Fitting a nanobody to a mixed polar and hydrophobic surface on a CoA-binding protein

A site that mixes hydrophobic side chains with arginines and asparagines poses a double problem: a binder must cover the nonpolar surface without leaving polar groups buried and unpaired. The target here, a CoA-binding protein from the Bacteroidota/Chlorobiota group, presents such a site across its helices and loops.

Target sequence: MGMKDILEKVNTIAVIGFSGDSNRPSNIIGKYLSEKGYKVYGVNPNLWRKKVDDVNIVKRISKLPEKIDLFNIFRNPEFLPEVVQEIAALPYKPHAIWTQLGVINAKAKAFAEENGIKYIEDECIYLIHRNEFK

Starting nanobody: QVQLQESGGGLVQAGGSLRLSCAASRSIDIYYTMNWYRQPPGMQRELVATILVGDLTNYADSVKGRFTISRDRARNTVYLQMNSLKPEDTGVYYCNANKVKAGWDSGESYWGQGTQVTVSS

This is the structural model for those sequences.
Amino acid sequence: MGMKDILEKVNTIAVIGFSGDSNRPSNIIGKYLSEKGYKVYGVNPNLWRKKVDDVNIVKRISKLPEKIDLFNIFRNPEFLPEVVQEIAALPYKPHAIWTQLGVINAKAKAFAEENGIKYIEDECIYLIHRNEFK
Amino acid sequence: QVQLQESGGGLVQAGGSLRLSCAASRSIDIYYTMNWYRQPPGMQRELVATILVGDLTNYADSVKGRFTISRDRARNTVYLQMNSLKPEDTGVYYCNANKVKAGWDSGESYWGQGTQVTVSS
């Protein structure tokens, strides 16, 4: 199942590392996805607002109020094993984990794949969406 | 290390246009977000425009429809086209580069020295 197929199947996206600052890619790309019709959550332990534009904010992955089809990750790569472990501990499996350009961690990727989770690494979801959907 | 150099500032009458340039000392690849900030007289620096990979852009509300950020990867240069200038656009304009991988995590940040824009009424 390719990246286009994943983007056609998913409805809910959690942006891990979402920023309230409009100069950060996680904010800009989260907004893009929301504008394209996905239901977008932002996960940020330090953001006090419950909503930024149309993106709903929670402090932890465990606080997401519904099943998440896709986790899009904008975090320092050293934290990826912890993040992937949190996702793997959910009572369901997402369709994919998708890490942004430069977010590369072989241990996290191996762990996700060992737990049967599709793992897209080092790809910009905006570029793929724009290119595949005109 | 990335060194950034702004140019193109100056004095212009209200309603006029200016094009700012920001030259980078090395390749601005897909791993950097490029920004323009401005610092009005006596005020804090504020974000004006952002461009990231695939030329996805974002603008401050105060400049939407008047300013356009763009880049030329072959020349390692980012531009800010400023049209319909107003006196409140007066300030020092700074070019800034950030790594794209960070969300709310801190990333490397590089700043130019700034270029003065003065819009007379």
């Amino acid at each position: 199942m390719g990246m286009k197929d994943i983007l056609e199947k998913v409805n809910t996206i959690a942006v891990i590392g979402f920023s309230g600052d409009s100069n950060r890619p996680s904010n800009i790309i989260g907004k893009y996805l929301s504008e394209k019709g996905y239901k977008v959550y932002g996960v940020n332990p330090n953001l006090w607002r419950k909503k930024v534009d149309d993106v709903n904010i929670v402090k932890r992955i465990s606080k997401l109020p519904e099943k998440i089809d896709l986790f899009n990750i904008f975090r320092n790569p050293e934290f990826l094993p912890e993040v992937v472990q949190e996702i793997a501990a959910l009572p369901y499996k997402p369709h994919a984990i998708w890490t942004q350009l430069g977010v590369i961690n072989a241990k996290a990727k191996a762990f996700a794949e060992e737990n049967g989770i599709k793992y897209i690494e080092d790809e910009c979801i905006y570029l793929i969406h724009r290119n595949e959907f005109k | 290390q990335v060194q950034l150099q702004e140019s193109g500032g100056g004095l212009v009458q209200a309603g006029g246009s200016l094009r700012l340039s920001c030259a980078a000392s090395r390749s601005i690849d897909i791993y950097y977000t490029m920004n323009w900030y401005r610092q009005p007289p006596g005020m804090q620096r504020e974000l004006v425009a952002t461009i990231l990979v695939g030329d996805l852009t974002n603008y401050a509300d105060s400049v939407k429809g008047r300013f356009t950020i763009s880049r030329d990867r072959a020349r390692n240069t980012v531009y800010l086209q400023m049209n319909s200038l107003k006196p409140e656009d007066t300030g020092v304009y700074y070019c800034n580069a950030n790594k794209v991988k960070a969300g709310w995590d801190s990333g490397e940040s590089y700043w130019g020295q700034g270029t003065q824009v003065t819009v007379s009424s």

Numbering is sequential along each chain and follows no antibody scheme. All structures and binding effects are model predictions, and experiments might show otherwise.

Initially, the binder's CDR2 lies against target Pro25, Ile28, Ile29, Tyr126 and Leu127. CDR1 meets target Leu101, CDR3 reaches target Arg75, and the framework touches target Ser22 and Asn23. Each variant is made from, and compared with, the best design so far, called the parent.

1. The mutation p.Leu56Phe is predicted to be strongly deleterious. In the parent, binder Leu56 rests against target Ile28 and Tyr126, whereas the variant cannot be placed reliably. A rigid ring may fit this helical surface less well than a branched aliphatic chain.

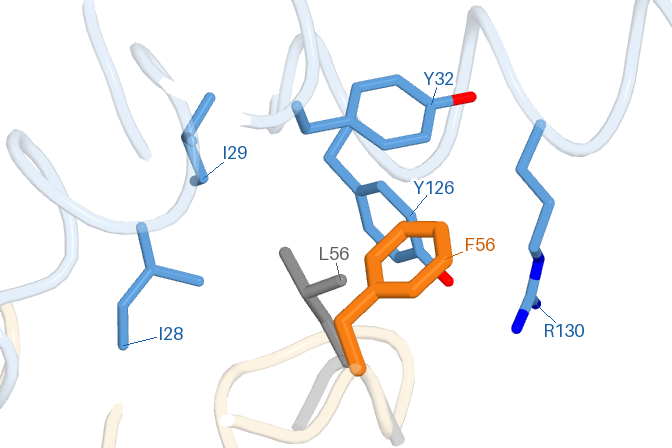
The p.Leu56Phe variant laid onto the parent's pose near target Ile28 and Tyr126, with the old side chain gray, the new one orange and target residues blue. Dashes in these pictures mark polar contacts in a single prediction; the text goes by what most predictions agree on, which may be fewer bonds.

2. With p.Tyr31Gln+p.Leu52Phe, predicted binding is weaker. Binder Tyr31 originally touches target Leu101 and Gly102 and hydrogen-bonds to Asp122, while binder Leu52 covers target Pro25, Ile28 and Ile29. No dependable complex emerges, and either substitution could be responsible.

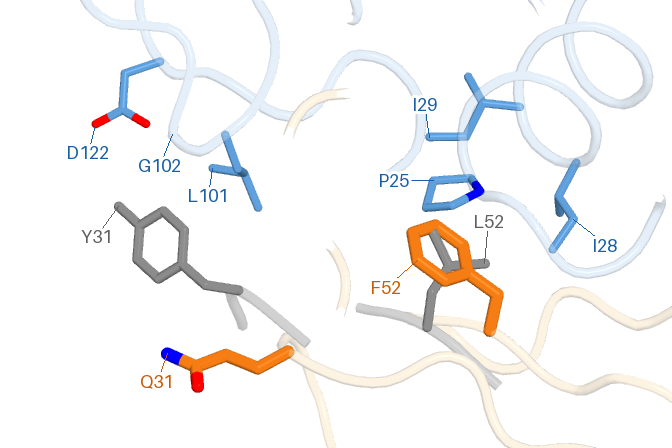
The mutations p.Tyr31Gln+p.Leu52Phe with target Pro25, Ile28, Leu101 and Asp122.

3. The pair p.Gly54Ala+p.Leu56Phe is heavily disfavored by the calculation. The parent's Gly54 backbone hydrogen-bonds to target Tyr126 and Arg130, but the variant's placement is uncertain. Because binder Phe56 is already very costly alone, little can be concluded about alanine.

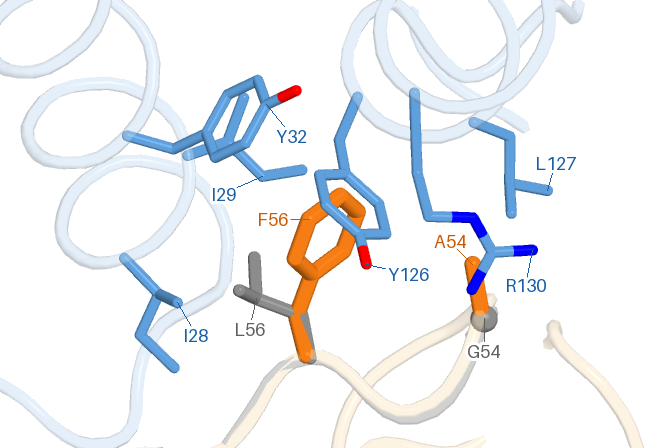
The p.Gly54Ala+p.Leu56Phe variant laid onto the parent's pose beside target Ile28, Tyr126 and Arg130.

4. The combination p.Tyr31Asn+p.Gly103Leu is predicted to be neutral. Binder Leu103 reaches target Pro25 and Phe74, where glycine offered little, and the pose shifts. However, binder Asn31 keeps none of the tyrosine's contacts, and binder Trp104 leaves target Gly17 and Asn44. Gains and losses plausibly cancel, and the parent stays.

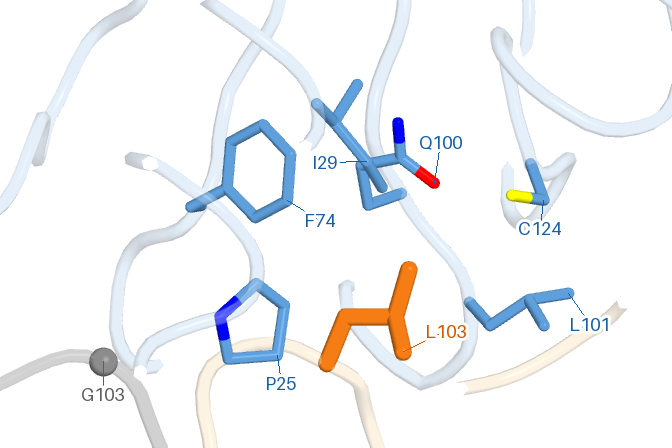
The p.Gly103Leu site near target Pro25 and Phe74, with the parent laid onto the new pose.

5. For p.Trp104His, predicted binding is essentially unchanged. The tryptophan lies against target Gly17, Asn44, Pro45 and Arg75, with a backbone hydrogen bond to Gly17; the smaller histidine meets target Asn76 instead. Binder Tyr31 also loses its bond to target Asp122, while binder Leu56 gains target Tyr32. The contacts do not readily explain this tolerance. The parent is retained.

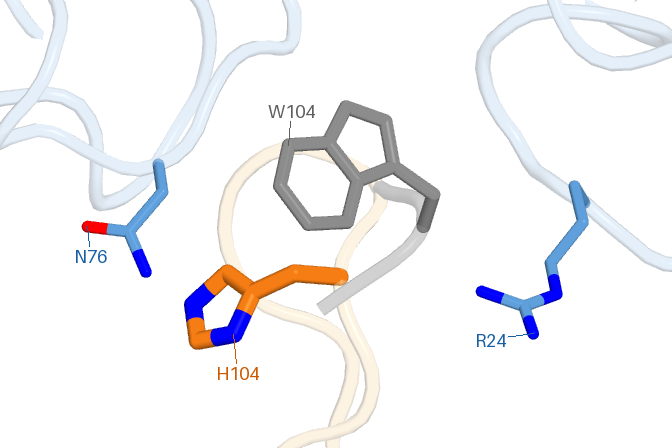
The p.Trp104His site near target Arg24 and Asn76, with the parent laid onto the new pose.

6. The predicted effect of p.Thr33Asp+p.Trp104Ser is strongly negative. Binder Thr33 only grazes target Asn23 and Pro25, and the variant gives no trustworthy geometry. A carboxylate beside nonpolar proline could be costly, as could losing the ring at binder position 104.

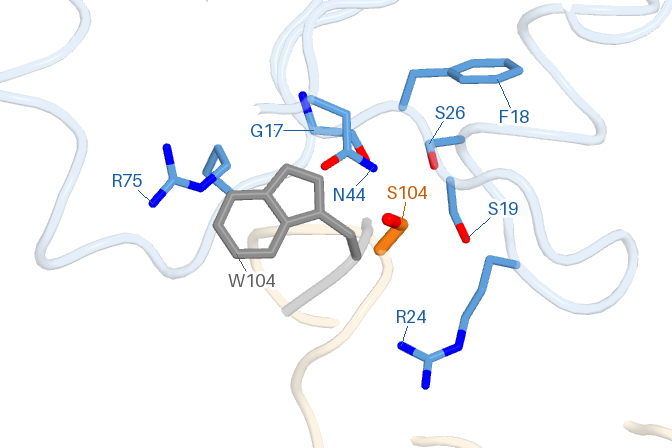
The p.Trp104Ser site laid onto the parent's pose near target Gly17, Asn44 and Arg75.

7. With p.Val53Ile+p.Gly103Met, predicted binding is stronger. Binder Met103 extends among target Pro25, Ile29, Phe74, Gln100 and Leu101, and its backbone hydrogen-bonds to that of Leu101. Binder Ile53 keeps the valine's contact with target Leu127 but not Cys124. The pose shifts and CDR1 gives up contacts. Filling a largely nonpolar hollow with a flexible chain is a plausible cause, although neither mutation is tested alone. This variant becomes the parent.

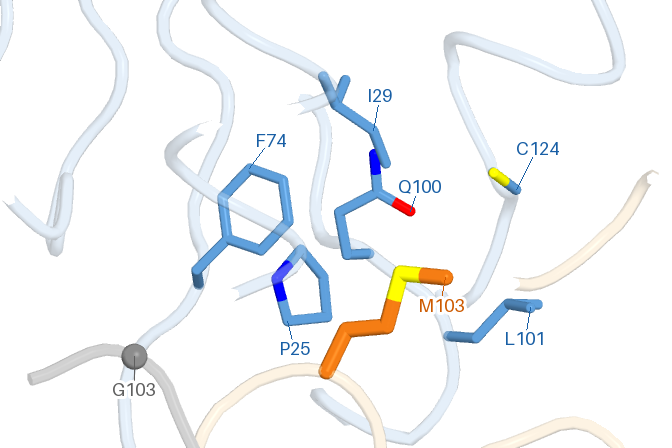
The p.Gly103Met site among target Pro25, Phe74 and Leu101, with the earlier binder laid onto the new pose.

8. The mutation p.Ser106Thr is predicted to be beneficial. Threonine adds a methyl group and keeps the hydroxyl, yet both residues merely brush target Arg24, so the contacts leave the gain unexplained. The mutation is carried forward.

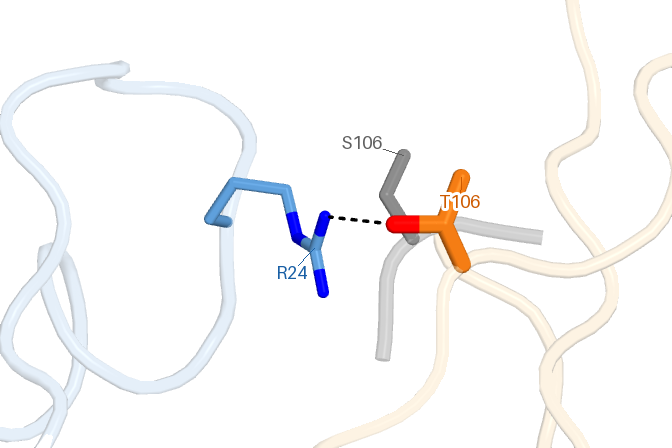
The p.Ser106Thr mutation beside target Arg24.

9. The calculation disfavors p.Tyr31Phe+p.Trp104Tyr. Binder position 31 has no lasting contact before or after. Binder Trp104 now sits against target Phe74, Arg75, Asn76 and Pro77, and tyrosine keeps these partners. The losses appear in CDR2, where Ile53, Leu56 and Asn58 release target Leu127, Ile29 and Ile28, respectively, suggesting an effect transmitted across the interface.

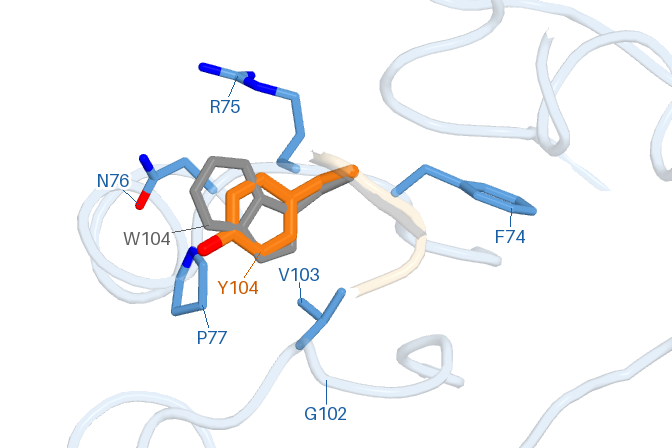
The p.Trp104Tyr site with target Phe74, Arg75, Asn76 and Pro77.

10. For p.Thr50Lys, predicted binding is much weaker. Binder Thr50 abuts target Ile28, and with lysine no convincing arrangement is found. A long, charged chain probably suits this hydrophobic neighbor poorly.

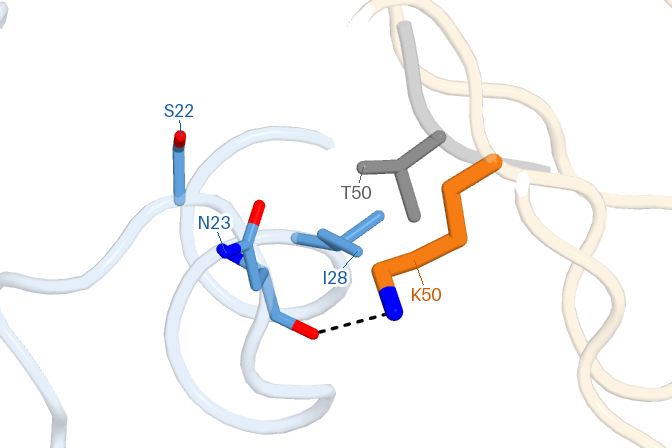
The p.Thr50Lys mutation near target Ser22, Asn23 and Ile28.

11. Alone, p.Trp104Tyr has a negative predicted effect. Tyrosine retains target Arg75, Asn76 and Pro77 but loses Phe74, and a new salt bridge from binder Asp105 to target Arg24 does not compensate. The broader indole appears to suit the current pose better, which may also account for variant 9.

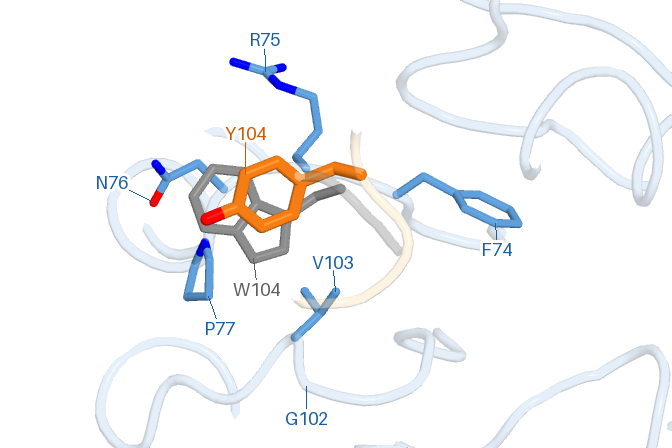
The single mutation p.Trp104Tyr beside target Phe74 through Pro77.

12. The substitution p.Ile53Trp is predicted to be deleterious. In the current parent, binder Ile53 touches target Cys124 and Leu127; tryptophan keeps Leu127 but exchanges Cys124 for Pro25. Both side chains are hydrophobic, so shape is the likelier difficulty.

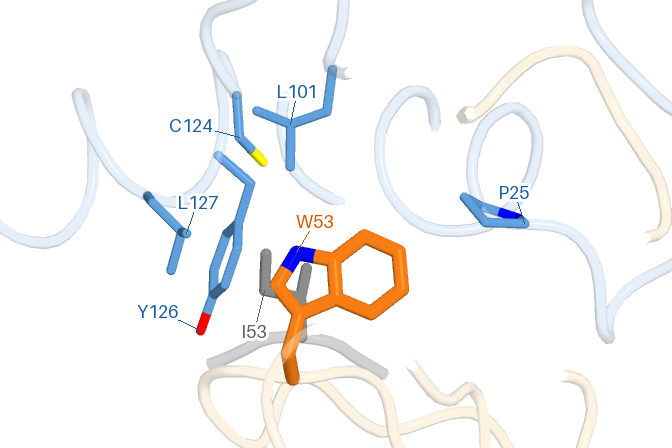
The p.Ile53Trp mutation with target Pro25, Cys124 and Leu127.

13. The pair p.Met103Ser+p.Trp104Asn weakens predicted binding. Of the methionine's partners, serine keeps only target Phe74, and the backbone bond to target Leu101 disappears. Asparagine trades the tryptophan's packing for a hydrogen bond to the target Gly17 backbone. Together, these small polar residues presumably bury too little nonpolar surface.

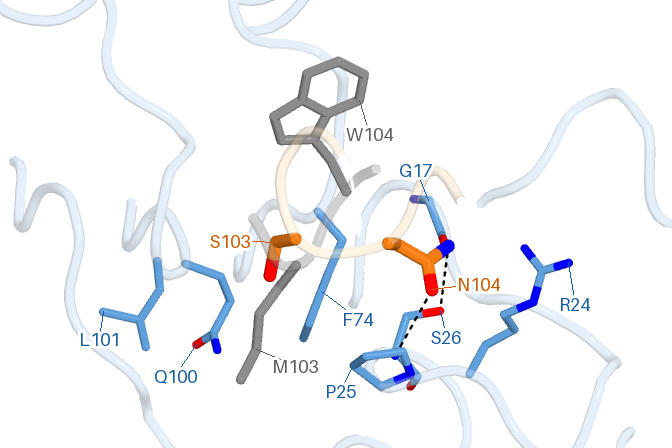
The mutations p.Met103Ser+p.Trp104Asn near target Gly17, Phe74 and Leu101.

14. For p.Thr33Ile+p.Gly54Ser, the predicted effect is large and negative. The variant cannot be positioned with confidence. A side chain at binder position 54 might disturb the backbone bonds to target Tyr126 and Arg130, but isoleucine near target Asn23 and Pro25 could also contribute.

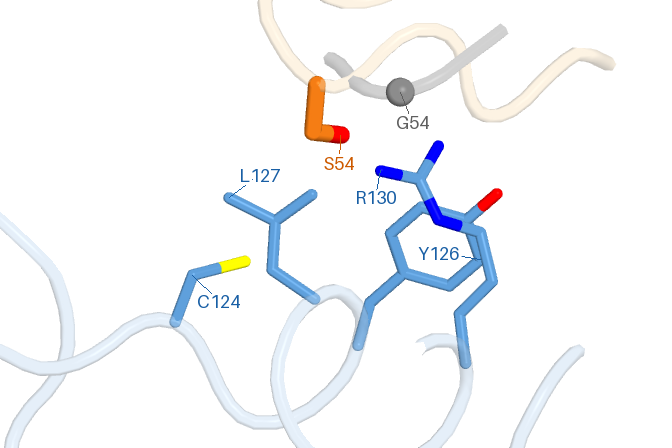
The p.Gly54Ser site beside target Tyr126 and Arg130.

15. The calculation favors p.Tyr31Phe+p.Thr33Tyr. Binder Tyr33 settles against target Pro25, which threonine scarcely reached, while position 31 still makes no stable contact. Binder Tyr32 gains target Pro25 and Leu101, and binder Ile53 also gains Leu101, although binder Met103 loses target Phe74 and Gln100. Aromatic rings pair well with proline, which may explain the gain, but the mutations are not separated. Both enter the parent.

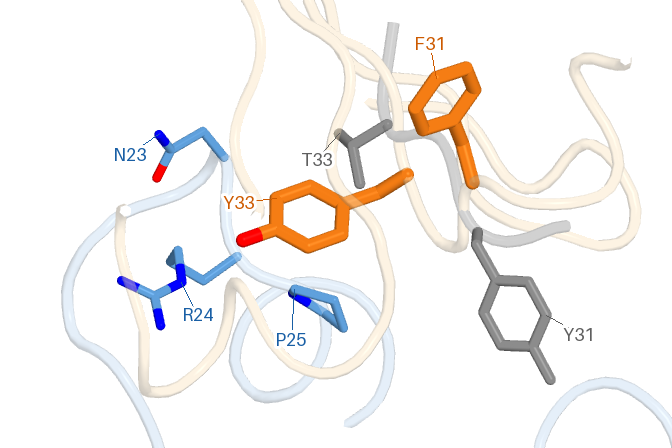
The mutations p.Tyr31Phe+p.Thr33Tyr with target Asn23, Arg24 and Pro25.

16. The combination p.Gly54Phe+p.Trp104Phe is predicted to be highly deleterious. Binder Phe54 contacts target Pro25, Ile28, Ile29 and Tyr126 but lacks the glycine's backbone bonds. Binder Phe104 gains target Phe74 while losing Pro77 and Val103. The binder shifts, and its framework releases target Asn23. New contacts, including a salt bridge from binder Asp55 to target Arg130, apparently cannot replace the old arrangement.

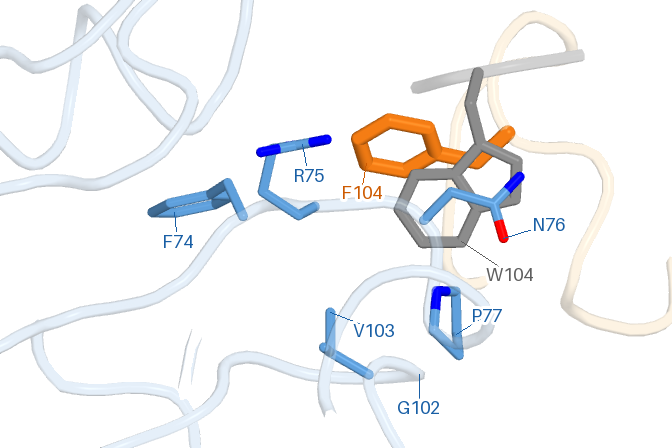
The p.Trp104Phe site near target Phe74, Arg75 and Asn76.

The best design overall is variant 15, which carries p.Tyr31Phe+p.Thr33Tyr+p.Val53Ile+p.Gly103Met+p.Ser106Thr. The calculation strongly favors it over the start, and its interface is predicted with confidence.

Final nanobody: QVQLQESGGGLVQAGGSLRLSCAASRSIDIFYYMNWYRQPPGMQRELVATILIGDLTNYADSVKGRFTISRDRARNTVYLQMNSLKPEDTGVYYCNANKVKAMWDTGESYWGQGTQVTVSS

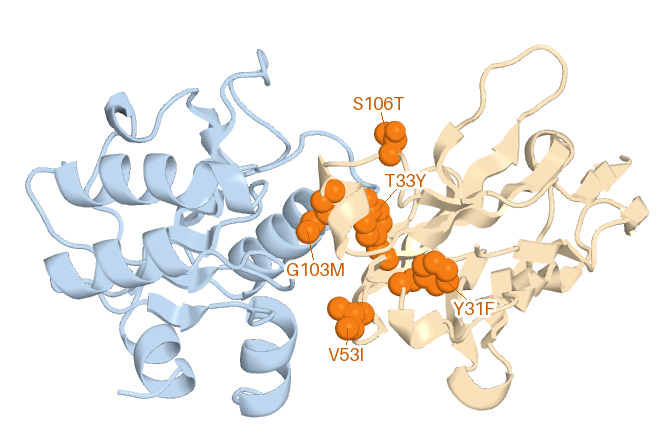
The final complex, with the target pale blue, the binder pale orange and side chains that differ from the start as orange spheres.

The predictions favor a binder that covers the target's helices with compact CDR2 side chains: Thr50, Leu52 and Leu56 around target Ile28, and Ile53 against target Leu101 and Leu127. Polar anchors accompany this packing, from binder Gly54 to target Tyr126 and Arg130, binder Tyr37 to target Asn23, and binder Asn58 to the target Ser22 backbone. Larger residues are favored in the other loops, with binder Tyr32, Tyr33 and Met103 gathered around target Pro25, and binder Trp104 against target Arg75 through Pro77. Threonine is preferred to serine at binder position 106, for no evident structural reason.

The predictions argue against binder Trp53, Phe56 and Lys50, and against shrinking Trp104 once Met103 is present. Binder Gly54 is best retained: every variant replacing it is strongly disfavored, although each also carries a second mutation.